# Reading a Binder Against TsaE, One Mutation at a Time

The target is the tRNA threonylcarbamoyladenosine biosynthesis protein TsaE, from Bacteria candidate phyla.

Target sequence: MEIVAANTEQTQKFAEEIAVKLKPGNIVALYGDLGAGKTTFVSMVTKALGFSDRVQSPTFVISRIYGGGGSTSEIKHVHHLDLYRMQDSTDIKDLGIEDYLNQPDSLTFIEWPEVAENYLPEKTVRIFFEILSENERKIHVQNLH

Starting binder sequence: QEQQILDTLPLEPETRDRLLAALREAVGDKARYSRKGNFLSINAPAETDRKVDRVIEEVLAAQ

Structure prediction before any mutation:
Amino acid sequence: MEIVAANTEQTQKFAEEIAVKLKPGNIVALYGDLGAGKTTFVSMVTKALGFSDRVQSPTFVISRIYGGGGSTSEIKHVHHLDLYRMQDSTDIKDLGIEDYLNQPDSLTFIEWPEVAENYLPEKTVRIFFEILSENERKIHVQNLH
Amino acid sequence: QEQQILDTLPLEPETRDRLLAALREAVGDKARYSRKGNFLSINAPAETDRKVDRVIEEVLAAQ
């Protein structure tokens, strides 16, 4: 699946289409440069699933878990990891990345997944963000059926 | 219903103590805290977590 989004409204519509296809236990790895729209996309999908929408780039927080409340999907928790500040495999091991990746009633988003690539299952959904211009983003999704 | 948010971040012990003091002042017992190794976890309702995020930014960005 792929879109060239000219604005946030088009990104939101695409995020809603992706959210319908996501299932409990899915892991979603997000690739792209700073400012490419990764965090905004996670918030749009999370909101589409009925969780609290908190649109902020994490500066210091590396893991955020949304749970409880008014969720209407079979996904009970959303895990949002931002590994930008993680430097090596020791940091990933100390975080306990395997526990985040083995949550059968949760959906896990991982920004800056490169440091954890060796831990990602083969079935990981992969989303690539490209900045085409000031207002245009290309969003490409692999392994989503 | 109000959703819970769990924030996790790595901290050096001195910075963690400073952050915990600031969080206790700002949000009191509306947040719950746990530690595992160098990681601090903060569990709070979504409304309270906005204040938690603000305190985290203020304490850590000031370094």

Every structure here is a computed model, and every verdict on binding is read from such models and the scores of their interfaces, not from a measurement.

## 1. Trial 1: P10G/K36D/D49M

What happens when three binder positions change at once? In the first strand, P10 rests on the target's I62. In the second strand, K36 has no steady contact. In the second helix, D49 forms a salt bridge with the target's R54. The mutations make them glycine, aspartate and methionine.

The triple variant is expected to be a weaker binder, so the starting design remains the working design. The model gives no reliable placement for the new side chains. One plausible factor is that methionine, neither charged nor strongly polar, is a poor partner for R54.

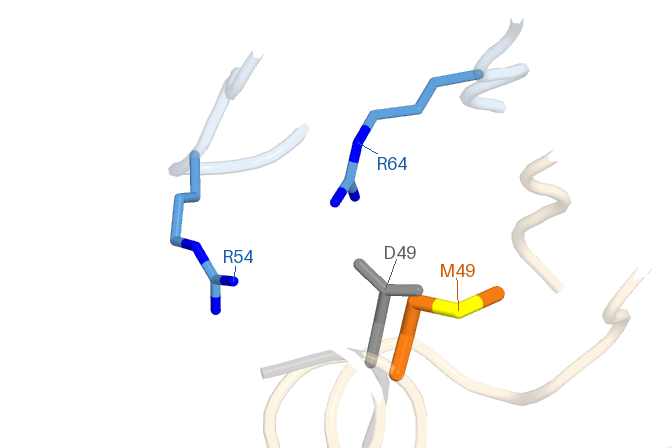
D49M in the binder, with the old side chain in gray, the new one in orange and the target's R54 and R64 in blue. In every panel, a dashed line is a polar contact in that particular model; the description keeps to bonds found in a majority of the models.

## 2. Trial 2: R50K/E57Q

How much do two gentle swaps in the second helix matter? R50 lies along the target's R54 despite their like charges. E57 hydrogen-bonds to the target's T59 and rests on F60. Lysine keeps the positive charge at 50, while glutamine removes the negative one at 57.

Predicted affinity is essentially unchanged, and the working design stays as it was. Both new side chains make only light contact with the same target residues. Perhaps the swaps are tolerated because each replacement stays polar and close in size to the original.

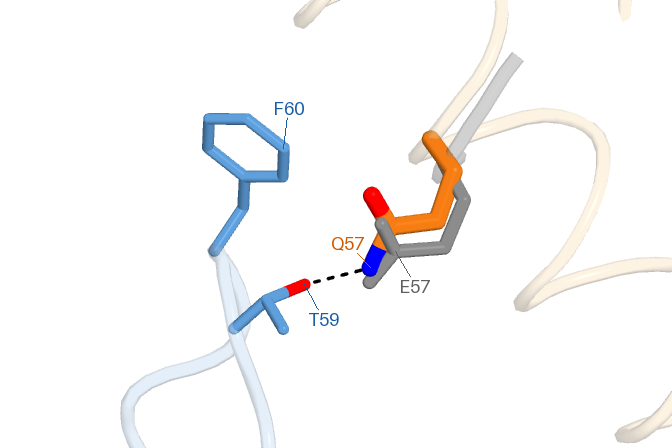
E57Q in the binder, beside the target's T59 and F60.

## 3. Trial 3: D7R/T8S/D53G

Can the binder's acids be replaced? D7, in the first strand, touches the target's V61 and forms a salt bridge with R64. D53, in the second helix, forms salt bridges with both R54 and R64. Between D7 and L9, T8 pairs backbone to backbone with the target's I62 and S63. The mutations bring in arginine at 7, serine at 8 and glycine at 53.

This variant is expected to reduce affinity, and the working design is kept. Its interface is not modelled reliably enough to list new contacts. The likely trouble is charge: two acids that face arginines are gone, and one has become an arginine itself.

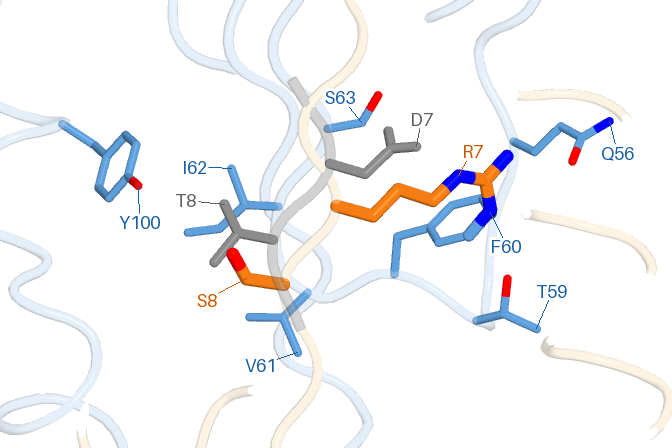
D7R and T8S in the binder, near the target's Q56, T59, F60, V61, I62, S63 and Y100.

## 4. Trial 4: L6E/P10L

Does a charged residue belong in the middle of the first strand? L6 pairs through its backbone with the target's I65 and lays its side chain against it. P10, further along, touches I62. Here L6 becomes glutamate and P10 becomes leucine.

The pair is expected to enhance affinity, and both mutations are carried forward. E6 keeps the backbone pairing and the contact with I65, while L10 grazes I62 and D91. Nearby, L9 gains contact with V61 and E57 loses F60. These modest shifts don't explain the gain, and nothing here separates one mutation from the other.

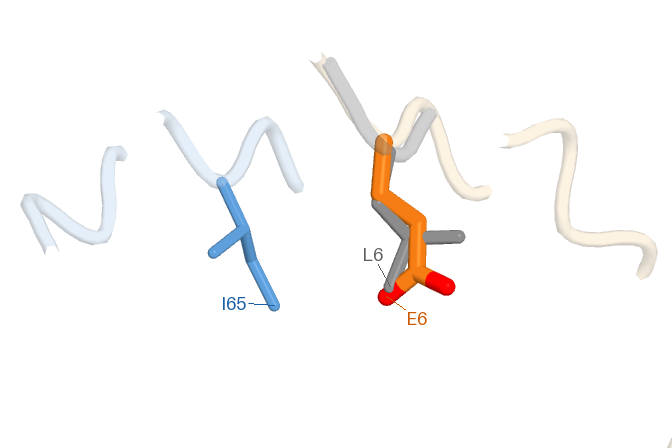
L6E in the binder, against the target's I65.

## 5. Trial 5: Q3Y/D49N/L60V

Would an aromatic ring suit the start of the strand? Q3 sits in a loop, where its side chain hydrogen-bonds to the backbone of the target's G50 and S52 and touches F51, S52 and G69. D49 still holds its salt bridge with R54, and L60 rests on F60. The mutations are tyrosine at 3, asparagine at 49 and valine at 60.

The variant is expected to be a weaker binder and is set aside. Y3 moves onto the target's Y66, G67 and G68, and its hydrogen bonds to the loop disappear. N49 makes only slight contact with R64, while V60 still reaches F60. The lost polar contacts at 3 and 49 may both contribute; the trial can't apportion the blame.

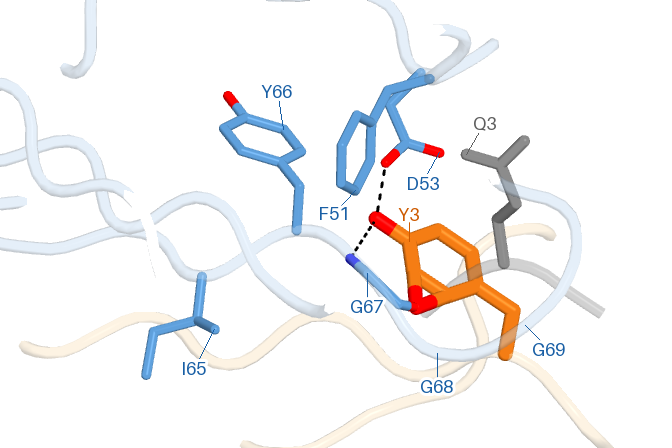
Q3Y in the binder, near the target's F51, D53, I65, Y66, G67, G68 and G69.

## 6. Trial 6: A46V/D49N/I56T

What does D49N do in different company? In the second helix, A46 lightly touches the target's S52, D49 pairs with R54, and I56 lies against F60. They become valine, asparagine and threonine.

This combination is expected to enhance affinity, and all three mutations join the working design. V46 now rests on R54, N49 hydrogen-bonds to both R54 and R64, and T56 moves from F60 to P58. A fair inference is that an uncharged polar side chain can still serve both arginines, though the gain belongs to the set.

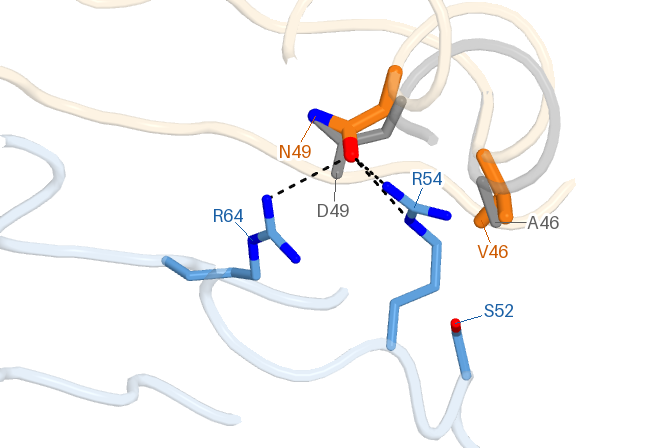
D49N and A46V in the binder, near the target's S52, R54 and R64.

## 7. Trial 7: E6D/R50L

Is it useful to shorten the acid at 6 and remove the like charge at 50? E6 holds its backbone pairing with the target's I65. R50 still lies along R54, positive beside positive. The mutations are aspartate and leucine.

Predicted affinity falls, so neither mutation is kept. Yet D6 retains the pairing and also touches I65, and L50 still rests on R54. The contacts don't account for the loss, a useful warning that removing an apparent clash of charge need not help.

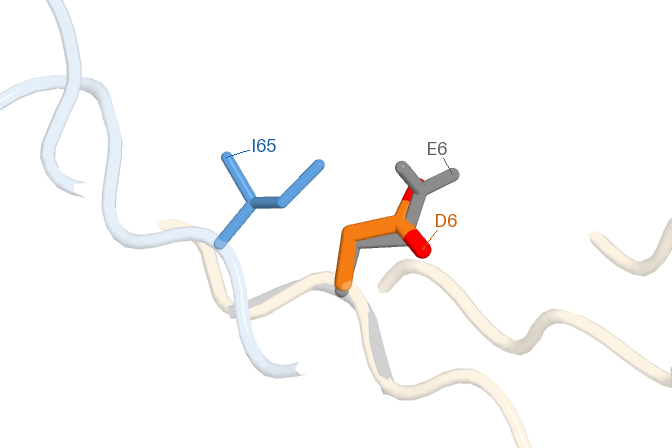
E6D in the binder, against the target's I65.

## 8. Trial 8: E6L/D7R/K36L

What if the strand becomes greasier at 6 and positive at 7? E6 pairs with the target's I65, D7 forms its salt bridge with R64 and touches V61, and K36 brushes D94 and L95. Leucine goes in at 6 and 36, arginine at 7.

The variant is expected to be a much weaker binder, and the working design stands. L6 keeps the pairing and touches I65, but R7 now sits against R64, and L36 finds no steady contact. I5 loses R64, and N49 loses its hydrogen bonds to both arginines. Repulsion between R7 and R64 is the likeliest contributor.

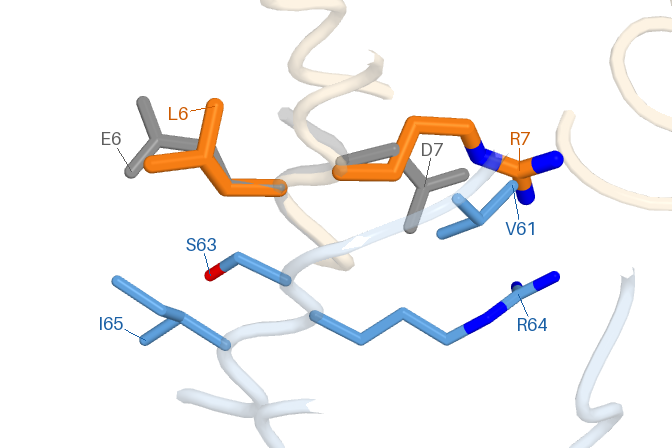
D7R and E6L in the binder, near the target's V61, S63, R64 and I65.

## 9. Trial 9: L9Y/L10M/D53E

How much freedom is there if the chemical character is roughly preserved? L9 rests on the target's F60 and V61; L10 grazes F60, I62 and D91. D53 forms salt bridges with R54 and R64 and touches P58. The mutations are tyrosine, methionine and glutamate.

No real change in affinity is expected, and the working design is retained. Y9 covers the same two residues, M10 settles more firmly on I62 and D91, and E53 keeps both salt bridges while leaving P58. Presumably the result is level because the acid at 53 remains an acid and the other two positions still offer sizeable side chains.

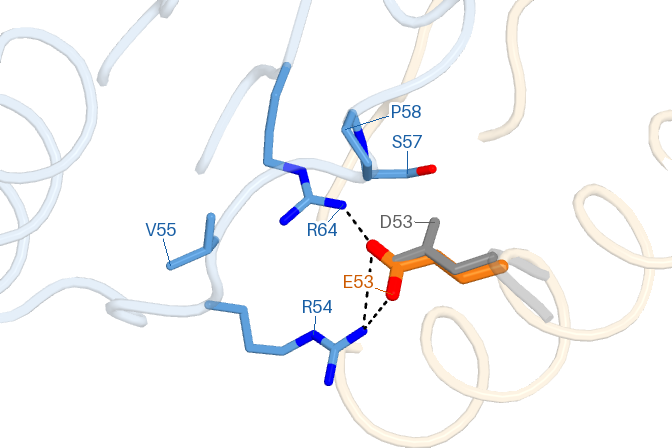
D53E in the binder, near the target's R54, V55, S57, P58 and R64.

## 10. Trial 10: D7R/F39R

Can arginine stand in for both an acid and an aromatic ring? D7 has its salt bridge with the target's R64 and its contact with V61. F39, in the third strand, lies against I62, M86, D94 and L95. Both become arginine.

The double variant is expected to reduce affinity greatly, and it is not adopted. R7 makes only faint contact with V61, S63 and R64. R39 hydrogen-bonds to the backbone of L95 but gives up the broad contact F39 had. I5 also loses R54 and R64, and N49 loses its bond to R54. The missing salt bridge and the missing nonpolar contact both probably count, in unknown proportion.

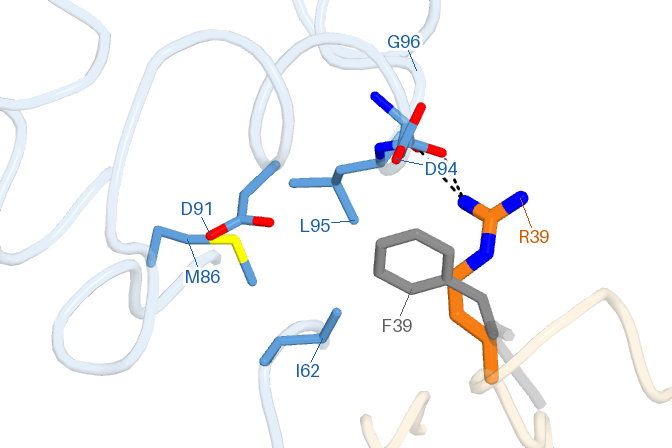
F39R in the binder, near the target's I62, M86, D91, D94, L95 and G96.

## 11. Trial 11: E6F/D53L

Is a greasier interface a better one? E6 pairs with the target's I65 through its backbone, while D53 bridges R54 and R64 and touches P58. Phenylalanine replaces the first, leucine the second.

The variant is expected to be a weaker binder, leaving the working design in place. F6 keeps its pairing and gains contact with I65. L53 touches P58 and F60, and T56 and E57 gain F60 too. Meanwhile I5, N49 and R50 all lose contacts with R54. Leucine can't form a salt bridge, which may be why the extra nonpolar contact falls short.

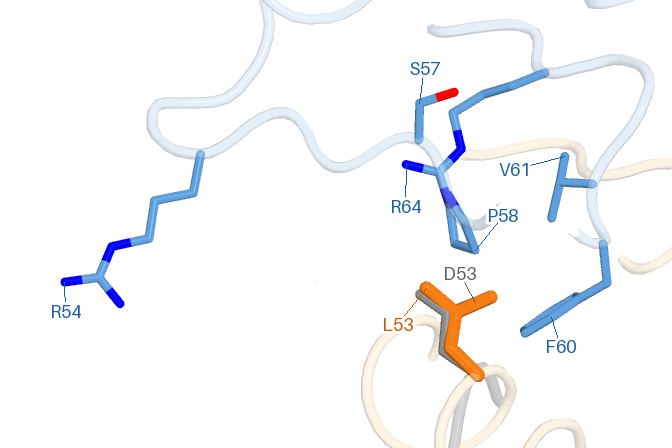
D53L in the binder, near the target's R54, S57, P58, F60, V61 and R64.

## 12. Trial 12: E6V/L11K

What about a branched side chain at 6 and a charge at 11? E6 has its backbone pairing with the target's I65, and L11, in the loop after the strand, rests on F60. They become valine and lysine.

A large loss of affinity is expected, and neither mutation is kept. No dependable model of the new contacts exists, so the cause stays open. Placing a charged lysine where leucine met an aromatic ring is one possible reason.

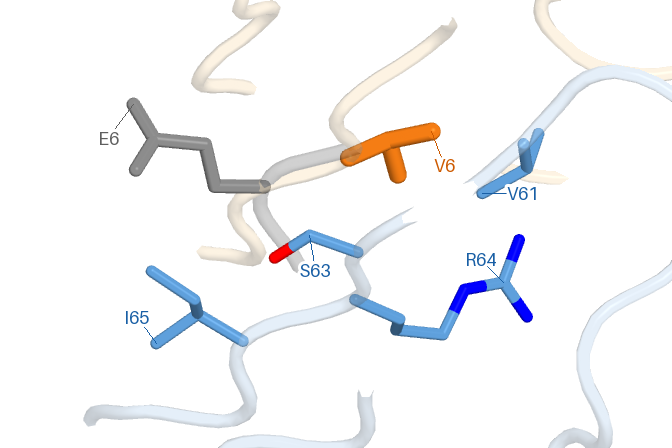
E6V in the binder, laid onto the earlier design's pose, near the target's V61, S63, R64 and I65.

## 13. Trial 13: I5L/F39W/T56V

Do close relatives perform alike? I5 touches the target's R54, R64 and Y66; F39 covers I62, M86, D94 and L95; T56 touches P58. The mutations are leucine, tryptophan and valine.

The variant is expected to reduce affinity, so the working design carries on unchanged. L5 and W39 touch exactly the residues their predecessors did, and only V56 loses its contact. That small loss hardly explains the result. Matching a list of contacts does not guarantee an equal fit.

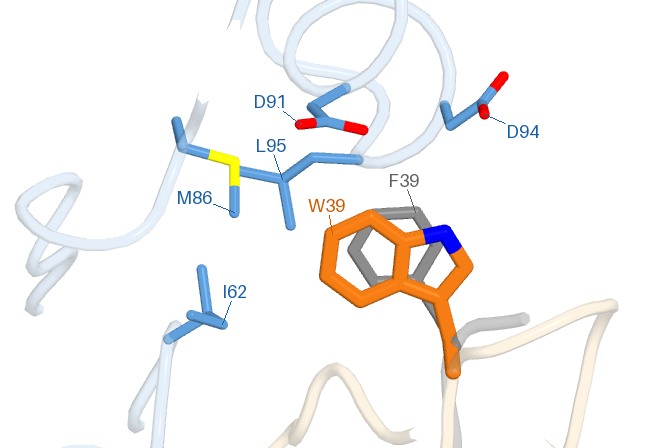
F39W in the binder, near the target's I62, M86, D91, D94 and L95.

## 14. Trial 14: E6W/R16Q/P45S

What does the largest aromatic side chain do at 6? E6 pairs with the target's I65 through its backbone. R16, in the first helix, and P45, in the third strand, have no steady contact with the target. They become tryptophan, glutamine and serine.

The trio is expected to be a stronger binder, and it becomes the working design. W6 keeps the pairing and spreads over I65 and G67. V46 gains S52, I5 loses R54, and positions 16 and 45 remain out of contact. Tryptophan's wide surface is a reasonable explanation, though the other two mutations were not tested apart from it.

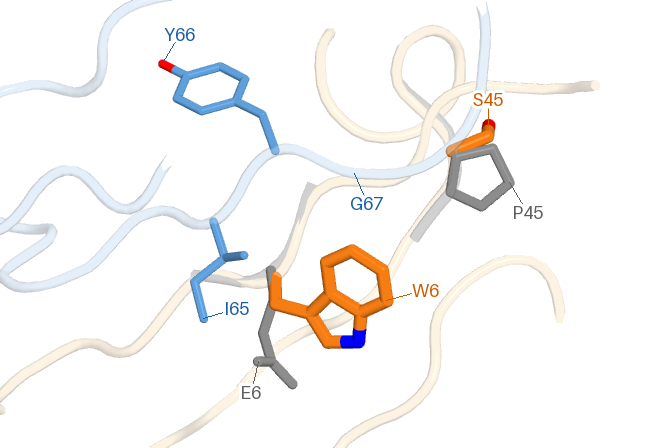
E6W and P45S in the binder, near the target's I65, Y66 and G67.

## 15. Trial 15: Q3N/I5D/W6M

Can a new salt bridge pay for other losses? Q3 hydrogen-bonds to the backbone of the target's G50 and S52 and touches F51 and G69. I5 rests on R64 and Y66, and W6 covers I65 and G67. The mutations are asparagine, aspartate and methionine.

Affinity is expected to drop sharply, and the working design is kept. D5 does form a salt bridge with R54 and a hydrogen bond to the backbone of G67, and D7 now also pairs with R54. But N3 touches only G68, M6 loses G67, and N49 loses its hydrogen bonds to both arginines. The added charge pairing seemingly doesn't repay what is given up.

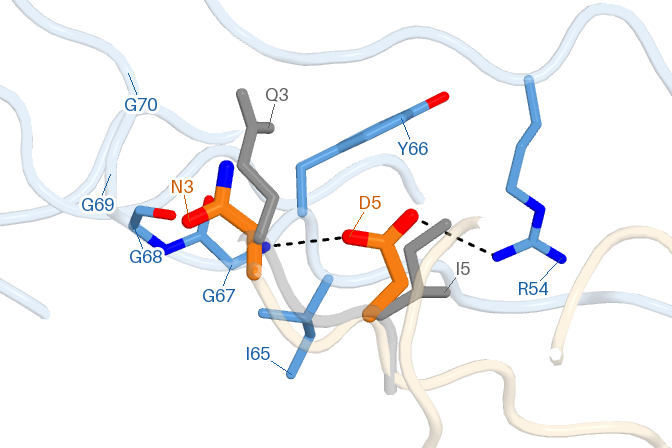
Q3N and I5D in the binder, near the target's R54, I65, Y66, G67, G68, G69 and G70.

## 16. Trial 16: Q3E/W6L/N49E

Is more negative charge welcome near the arginines? Q3 holds the backbone of the target's G50 and S52, W6 covers I65 and G67, and N49 hydrogen-bonds to R54 and R64. Glutamate goes in at 3 and 49, leucine at 6.

The variant is expected to be a weaker binder and goes no further. E3 keeps S52 but loses its bond to G50, L6 loses G67, and E49 forms a salt bridge with R64 while letting go of R54. Leucine's smaller surface at 6 may be part of the cost.

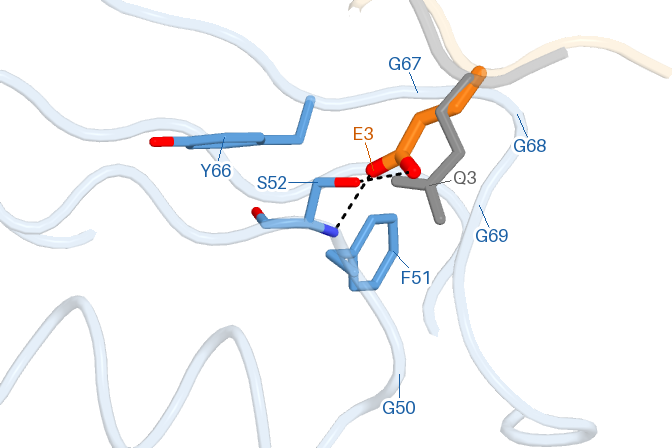
Q3E in the binder, near the target's G50, F51, S52, Y66, G67, G68 and G69.

## 17. Trial 17: Q3R/F39L/V46S

What if the polar contact survives but the nonpolar ones shrink? Q3 bonds to the backbone of the target's G50 and S52, F39 covers I62, M86, D94 and L95, and V46 rests on S52. The mutations are arginine, leucine and serine.

The result is expected to be a far weaker binder, and the working design stays. R3 hydrogen-bonds to the backbone of G50 and G69, so polar contact persists there. L39, however, reaches only L95, and S46 has no steady contact. Leucine, smaller than phenylalanine and not aromatic, probably fills that site poorly.

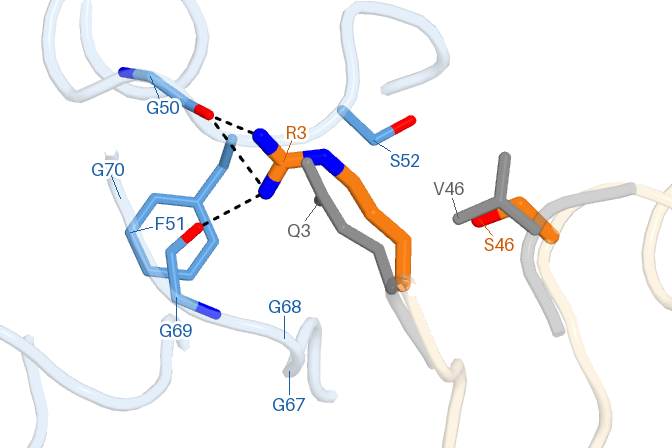
Q3R and V46S in the binder, near the target's G50, F51, S52, G67, G68, G69 and G70.

## 18. Trial 18: Q3E/D7R/T8D

How does the strand respond to three changes of charge? Q3 has its bonds to the target's loop, D7 its salt bridge with R64, and T8 its backbone pairing with I62 and S63. They become glutamate, arginine and aspartate.

A severe loss of affinity is expected, and the mutations are rejected. The whole binder shifts in the model. E3 lands near H77 and the like-charged D105, R7 hydrogen-bonds to the backbone of S63, and D8 engages S63, L95 and Y100. Q4 and W6 lose their backbone pairing with G67 and I65. Losing D7's charge match with R64 may help to unsettle the strand.

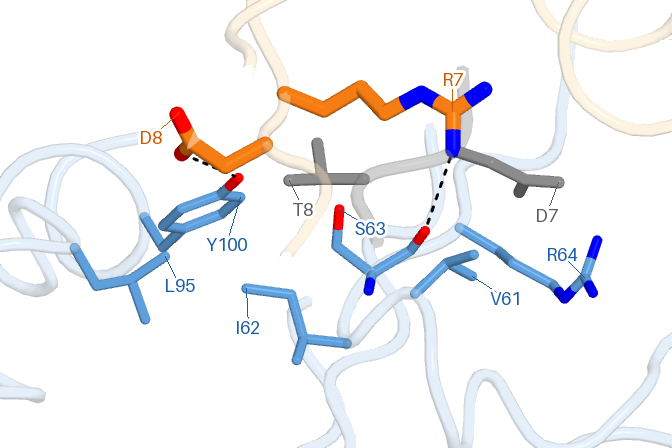
T8D and D7R in the binder, near the target's V61, I62, S63, R64, L95 and Y100.

## What this target wants from a binder

The best design overall is the one reached in trial 14. It differs from the start by L6W/P10L/R16Q/P45S/A46V/D49N/I56T and is expected to be a far stronger binder.

Best design sequence: QEQQIWDTLLLEPETQDRLLAALREAVGDKARYSRKGNFLSINASVETNRKVDRVTEEVLAAQ

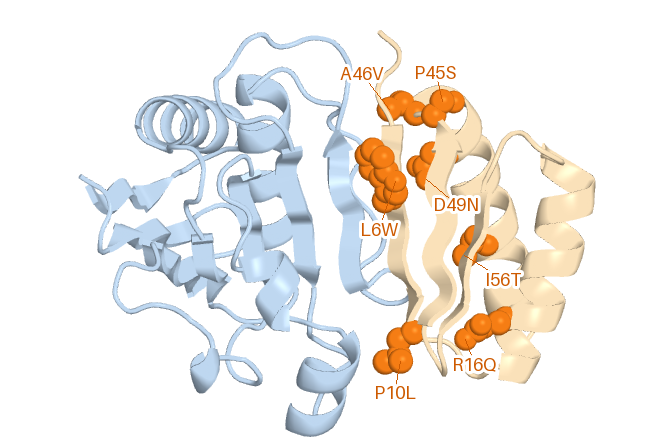
The whole final complex, with the target in pale blue, the binder in pale orange and the side chains that differ from the start as orange spheres.

The predictions favor a first strand that pairs with the target's strand from I62 to G67. Within it, position 6 does best with tryptophan over I65 and G67, and position 7 with an acid facing R64. Arginine at 7 appears only in weaker variants, always with other mutations.

Across the second helix, the target's R54 and R64 favor an acid at 53, where glutamate is tolerated but glycine and leucine appear in weaker sets. At 49, asparagine is in the best design, though it also appeared in a weaker one. At 3, glutamine suits the loop around G50 and S52; all four replacements came in weaker variants. At 39, keep phenylalanine: arginine and leucine shed contacts, and even tryptophan came with a loss.

Avoid, then, a positive charge facing R64, a shrunken side chain at 39, and the assumption that one new salt bridge will offset several lost contacts. Since most mutations arrived together, these are leanings of the models, not isolated effects.